Binder design review: ribosome maturation factor RimP

The target is ribosome maturation factor RimP from Cytophagales.

Target sequence: MSNLPDVGQEGHRNEQMNLKAKIAELATALLPDESFFLVHVDVSASRIKSKVTVLIDSDAGVKIDECAELSRKLGNQIEELNLIEAAYTLEVSSPGVDYPLTEARQFAKNKSRKLRVQLLDGGERVGVLEEVTEGGITVLVDGKKKEPPVQEVIPYTAIRKAQVLISFKE

Starting minibinder sequence: QERRILLIVFAEDFEKAFKLFKKMEKKRKELGRPLTLKEIKELFKKFGIQLIVEGDDEEALAEDVYEMVKRRYERYRRNR

Here is the predicted structure of the unmutated complex.
Amino acid sequence: MSNLPDVGQEGHRNEQMNLKAKIAELATALLPDESFFLVHVDVSASRIKSKVTVLIDSDAGVKIDECAELSRKLGNQIEELNLIEAAYTLEVSSPGVDYPLTEARQFAKNKSRKLRVQLLDGGERVGVLEEVTEGGITVLVDGKKKEPPVQEVIPYTAIRKAQVLISFKE
Amino acid sequence: QERRILLIVFAEDFEKAFKLFKKMEKKRKELGRPLTLKEIKELFKKFGIQLIVEGDDEEALAEDVYEMVKRRYERYRRNR
């Protein structure tokens, strides 16, 4: 009866994928209103403990009381549904300003900030985010030498990864 | 079994998060031991970063918070 292939890795991944999907579903249903959105869910497990990370954001910014209510409701659901048997940590947090941008509402919060945009064709653009539309973004791309910056419209479908560039003195 | 809840809302000012980690590392080296949860909470308050933790295992909570802050610091450094 031990005719299972070595599915330890695949079986583990499938269980984490199912749990990740379930937690994302629960967290989405528990968001306070339409201005909030789920940014990311991660589930990692070890023999000793599991860690669930839920990143949320809102159009106006995230307030700690709203995160706390979500975390308690989500934690209660995890317990009621017995989704995790091992000890676990439930992290509910804002994504941080350097977290990759993928959706229009994430870009919209970062208008006027300098972005690094990596394109699917391998190219890269660095410049100030000026406009956000349903189809893409407009970036004022830094010019070389003494050249003025140039506006460029970049469709979301051309973007591999976009991030806010952060600088400060150590 | 035991559930630990870790809730952190970073200010949009990433500089505070960066300085927080640097201070945590400096203090950890000065003390020669991991920071306690109380020490971590004091640092979060000093830098204006909101933190709520719930759970019975304070050592585990302290470790969880430290590792989360470290991960964000390392992500920033990679993206510079």

Every structure and binding verdict here comes from computation, and none from experiment.

Put simply, step 1, I5N+L7A+Q50G, is predicted to make the binder stick more tightly. On the binder's first strand, L7 lies against target I64, C67, A68 and V92, whereas alanine keeps only C67 and A68. Position 5 stays marginal, and G50 on the second strand largely lets go of target I64. Binder I52 now reaches target A68, so smaller side chains may let the strands settle against this helix, though no single mutation can be credited. All three carry forward.

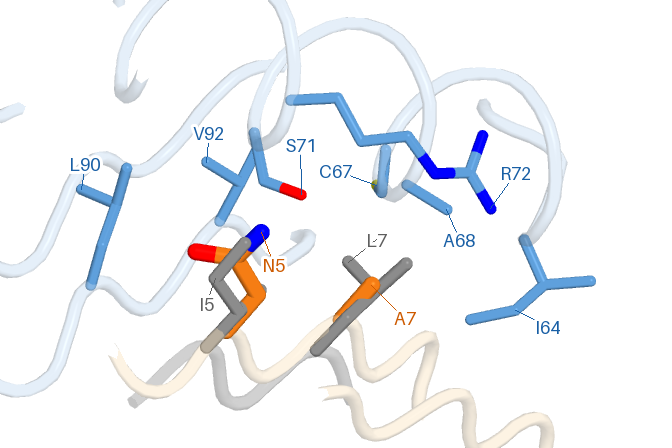
L7A and I5N are shown near target C67, A68 and S71, with old side chains gray, new ones orange and target residues blue. Only one of the repeated predictions is pictured each time, with dashes for its possible hydrogen bonds; the description keeps to bonds found in a majority of the models.

Step 2 changes the binder by F10Y+M68I+R75F, and predicted binding is about the same. Loop residue 10 keeps its backbone hydrogen bond to target S94, and residue 68 on the third helix still touches target E91. Further along that helix, R75F trades a salt bridge with target D98 for packing against D98 and P100, possibly an even exchange. The running best stays.

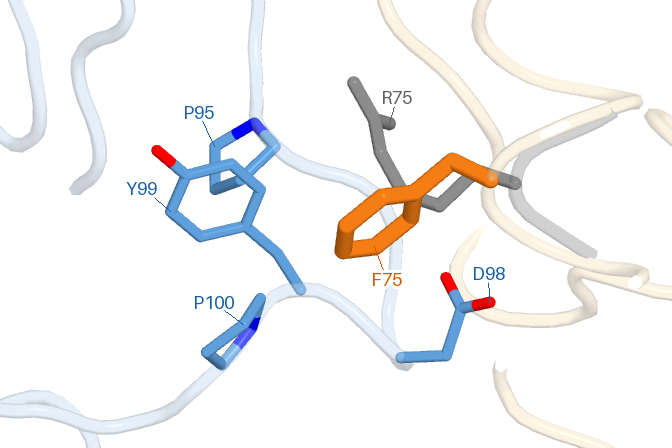
R75F is shown with target P95, D98, Y99 and P100.

Against the running best, step 3, N5I+L6I+F18D, likely ties on predicted binding. I5 gains packing against target S71 and R72, and I6 preserves the backbone pairing with target L90 and V92. On the first helix, F18D gives up most of the ring's contact with target F168 and E170. Gains and losses may cancel, and the set is not kept.

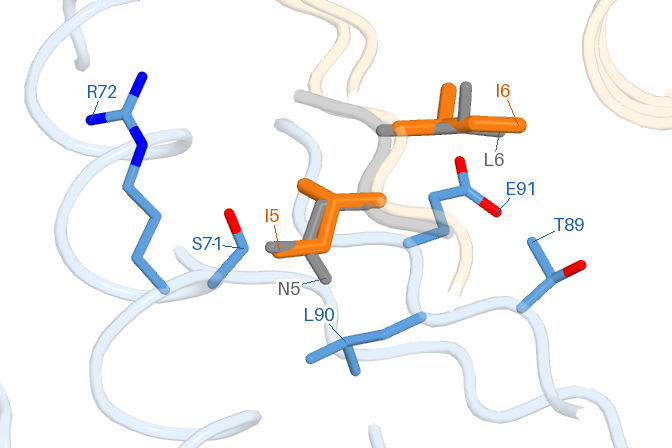
L6I and N5I appear beside target S71, R72, T89 and L90.

In step 4, it would seem that F10Y+M68I+R80Q leaves modelled affinity higher. The binder's terminal residue swaps a salt bridge with target E170 for a backbone hydrogen bond to target R116. I68 touches target K51 as well as E91, and Y10 retains the bond to target S94. Comparison with step 2 suggests that gaining Q80, keeping R75, or both make the difference. All three mutations join the running best.

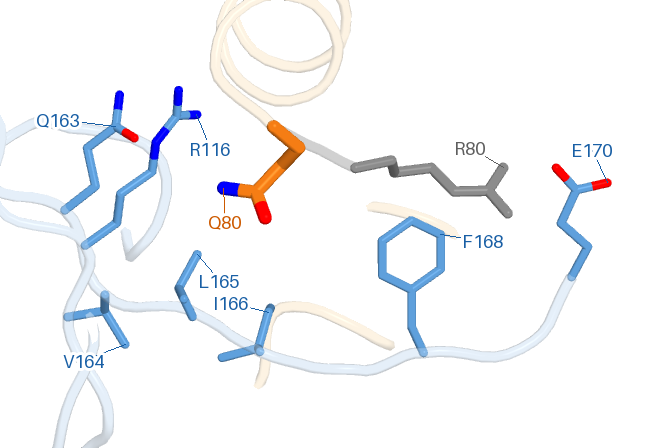
R80Q is shown among target R116, Q163, I166 and E170.

Step 5, E12P+L51N+R71A, makes the binder stick far less tightly in the prediction. Loop residue 12 and second-strand residue 51 only graze target V97 and I64 respectively, before and after. R71A removes a positive charge near target K51, which looks harmless. Yet binder E2 loses its backbone pairing with target Y88, and binder R3 loses its hold on target G75. Proline or a polar residue at 51 may disturb the fold, but neither is isolated. The set is dropped.

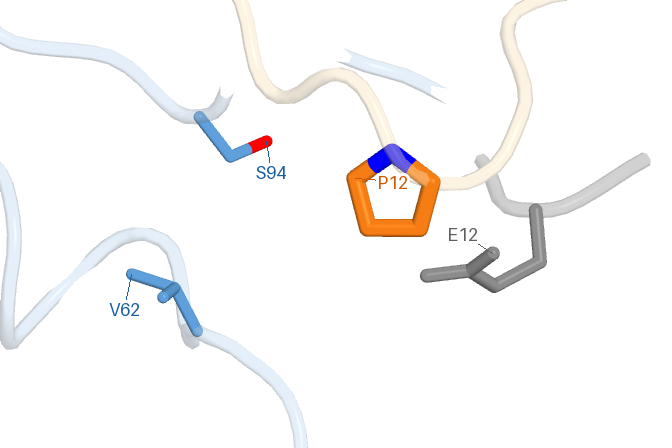
E12P is shown with target V62 and S94.

Step 6 makes one change, R4T, and the computed outcome is a decline. This first-strand arginine sits near target K49, a like charge, but also hydrogen-bonds to target T89. Threonine keeps the backbone pairing with target Y88 and L90 and loses the T89 bond. That bond may be worth more than relief from repulsion, even with a new backbone link from binder I8 to target V92. R4 stays.

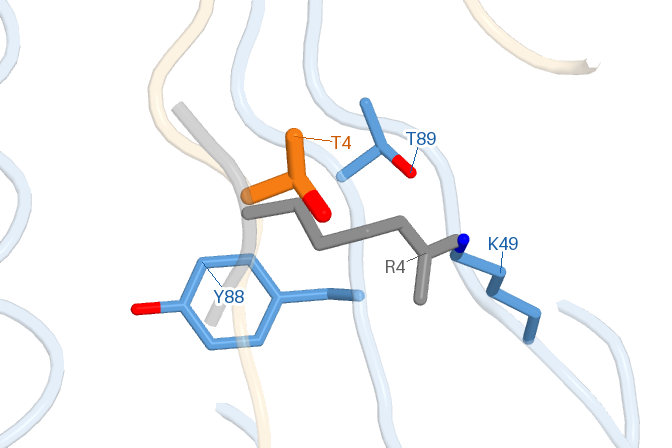
R4T appears beside target K49, Y88 and T89.

Against the running best, step 7, L51Y, likely loses on predicted binding, and by a wide margin. Both side chains merely brush target I64, so direct contact does not explain it. Elsewhere, binder R3 loses a hydrogen bond to target N76, while binder N5 and E54 lose packing against target S71 and R72. As step 5 also hints, leucine may support the binder's own shape. L51 is retained.

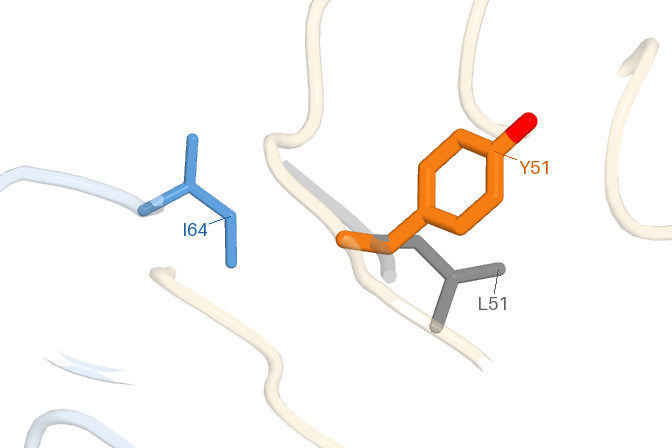
L51Y is shown next to target I64.

It would seem that step 8, Q1S, leaves predicted affinity about where it was. The binder's first residue gives up a hydrogen bond to the backbone of target I84 and packing against target E85 and Y88, leaving only glancing contacts. Interactions at a potentially mobile chain end appear to count for little here. The mutation is not kept.

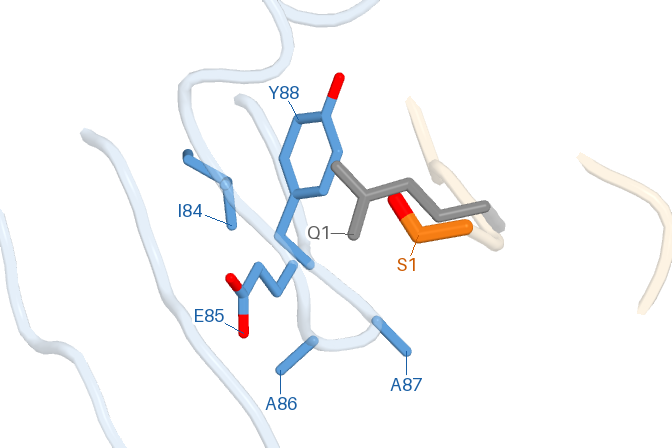
Q1S is shown along target I84 to Y88.

Step 9, Q1F+I8L+D64T, is expected to make the binder stick less tightly. F1 rests on target E85 and A86, and first-strand L8 pairs with the backbone of target V92 and S94. On the third helix, D64T loses a salt bridge to target K49 and a hydrogen bond to target T89. Removing that acid is a plausible cause, since binder R4 also lies near this lysine, but the mutations are not separated. None carries forward.

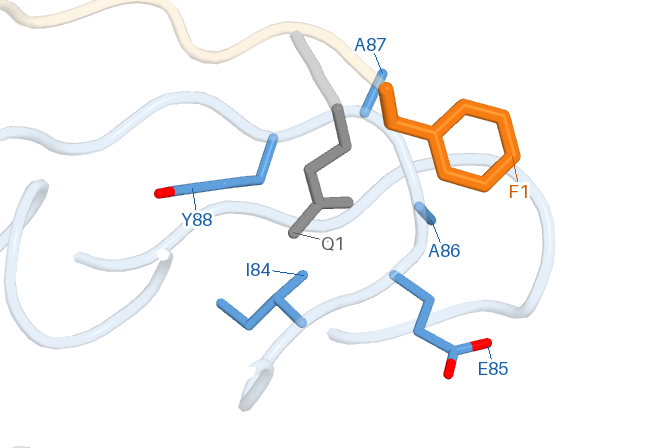
Q1F appears with target E85, A86 and Y88.

Step 10 introduces R77V, and the outcome for computed binding is essentially no change. In this design the third-helix arginine only skims target F168, and valine makes no lasting contact, so there seems little to lose. The running best keeps R77.

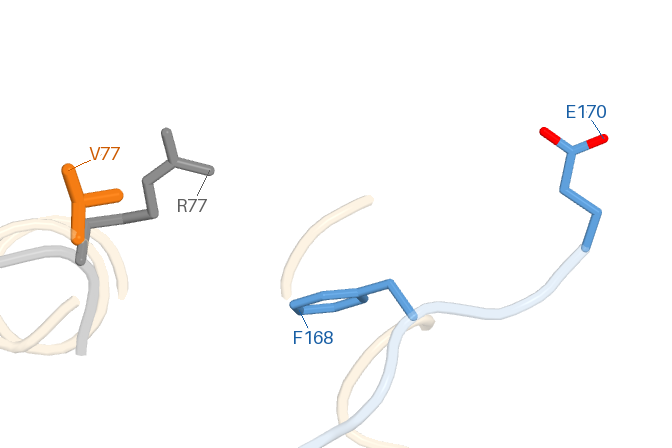
R77V is shown near target F168 and E170.

Against the running best, step 11, L6I, likely wins on predicted binding. Isoleucine keeps the packing against target T89 and the backbone pairing with L90 and V92, while giving up target E91. Binder Y10 gains contact with target G96 and binder R75 with target Y99, although binder R3 and R72 lose hydrogen bonds. Beta-branched residues favor strands, so isoleucine may steady the paired edge. In step 3, its companions or the earlier background may have hidden that benefit. L6I carries forward.

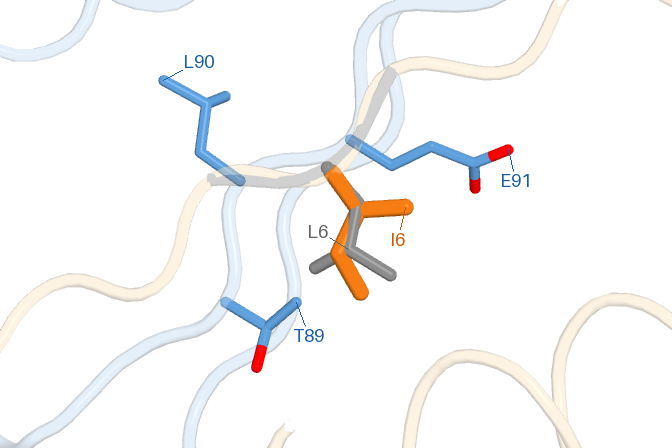
L6I is shown against target T89, L90 and E91.

In step 12, E67Y+R72K+R77K would seem to leave modelled affinity about level. All lie on the third helix, where position 67 makes no stable target contact either way. The lysines preserve the arginines' salt bridges, from 72 to target D98 and from 77 to target E170, suggesting that either positive residue serves. K72 adds a hydrogen bond to the backbone of target P95, while binder R75 loses target D98 and Y99. The running best is unchanged.

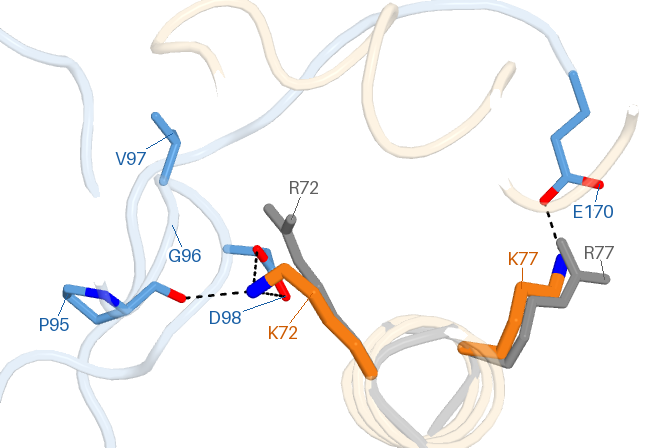
R72K and R77K appear with target P95, D98 and E170.

Put simply, step 13, A7H+Y10N+E54W, is predicted to make the binder stick far less tightly. H7 extends to target S71, returning bulk to the position trimmed in step 1. N10 keeps the backbone bond to target S94 but loses the ring's packing along S94, P95 and G96. On the second strand, E54W forfeits both packing and a salt bridge with target R72. Any of these could contribute, and all are discarded.

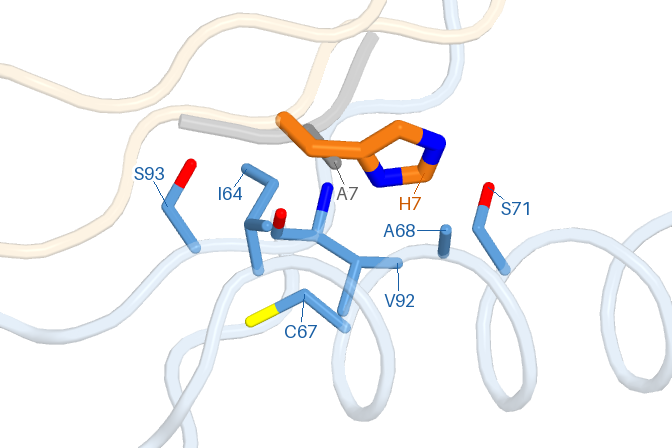
A7H is shown among target C67, A68, S71 and V92.

Step 14 changes the binder by E2D+F14W+E54Q, and predicted binding declines. D2 maintains the backbone pairing with target Y88 and adds contact with A87. On the first helix, W14 keeps target V97 and I166 but loses D98 and F168, so the larger ring may fit less well. Neutral Q54 no longer engages target R72. That salt bridge also disappears in step 13, which suggests it matters without proving it. The set is not kept.

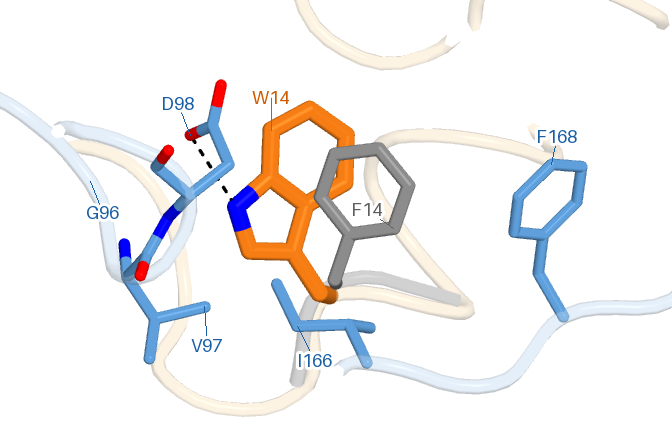
F14W appears with target V97, D98, I166 and F168.

Against the running best, step 15, L51W+R75H+Q80Y, likely loses on computed binding. Y80 gains packing against target D98, Q163 and I166 and a hydrogen bond to the backbone of V164. H75 touches target P100 but gives up the D98 salt bridge and Y99. W51 still hardly meets target I64, while binder V9, Y10 and F14 each lose some packing. Such distant losses echo the other replacements of L51, though the cause is not isolated. These mutations are dropped.

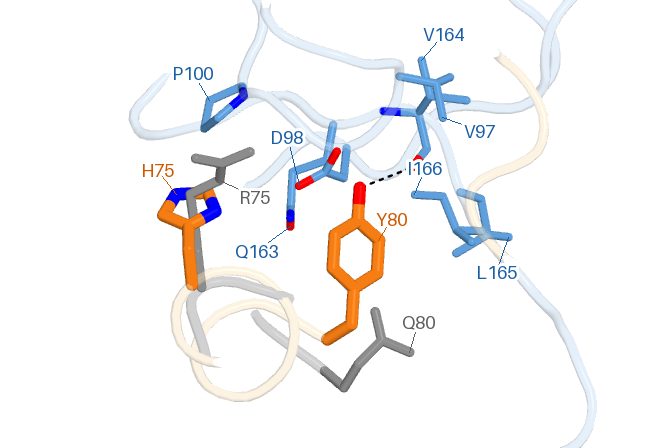
Q80Y and R75H are shown with target D98, P100, Q163 and I166.

The overall best is the design from step 11, carrying I5N+L6I+L7A+F10Y+Q50G+M68I+R80Q. Its predicted binding is far better than the starting design's, and its interface is modelled with confidence.

Final sequence: QERRNIAIVYAEDFEKAFKLFKKMEKKRKELGRPLTLKEIKELFKKFGIGLIVEGDDEEALAEDVYEIVKRRYERYRRNQ

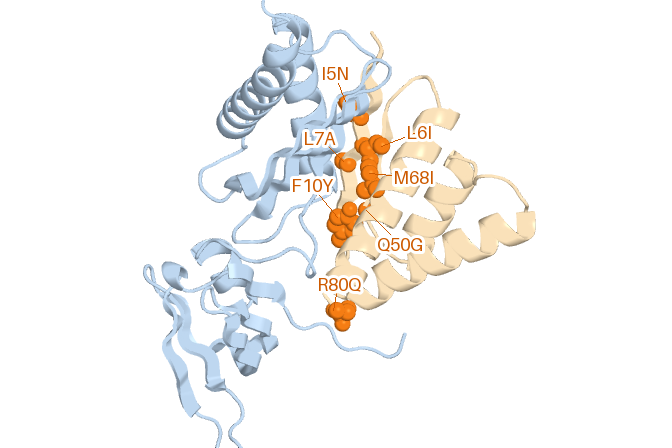
The whole final complex shows the target in pale blue and the binder in pale orange, with side chains that differ from the start as orange spheres.

The predictions favor a binder whose first strand pairs with the target backbone at Y88, L90, V92 and S94. On that strand, single mutations support isoleucine over leucine at 6 and arginine over threonine at 4, while R3 forms a salt bridge with target E79. Combined mutations suggest, less firmly, a small residue at 7 facing target C67 and A68, and an aromatic ring at 10 along target S94 to G96. Binder F14 and F18 together cover the hydrophobic patch of target V97, I166 and F168.

Around this core, the favored designs match charges: acids at binder 54 and 64 face target R72 and K49, and positive residues at binder 72 and 75 face target D98. Binder positions 1 and 77 tolerate serine and valine respectively. The predictions argue against removing the acids at 54 and 64, although those losses come only alongside other mutations. They argue most clearly for keeping L51: it scarcely contacts the target, yet every design with a polar or aromatic residue in its place is predicted to bind more weakly.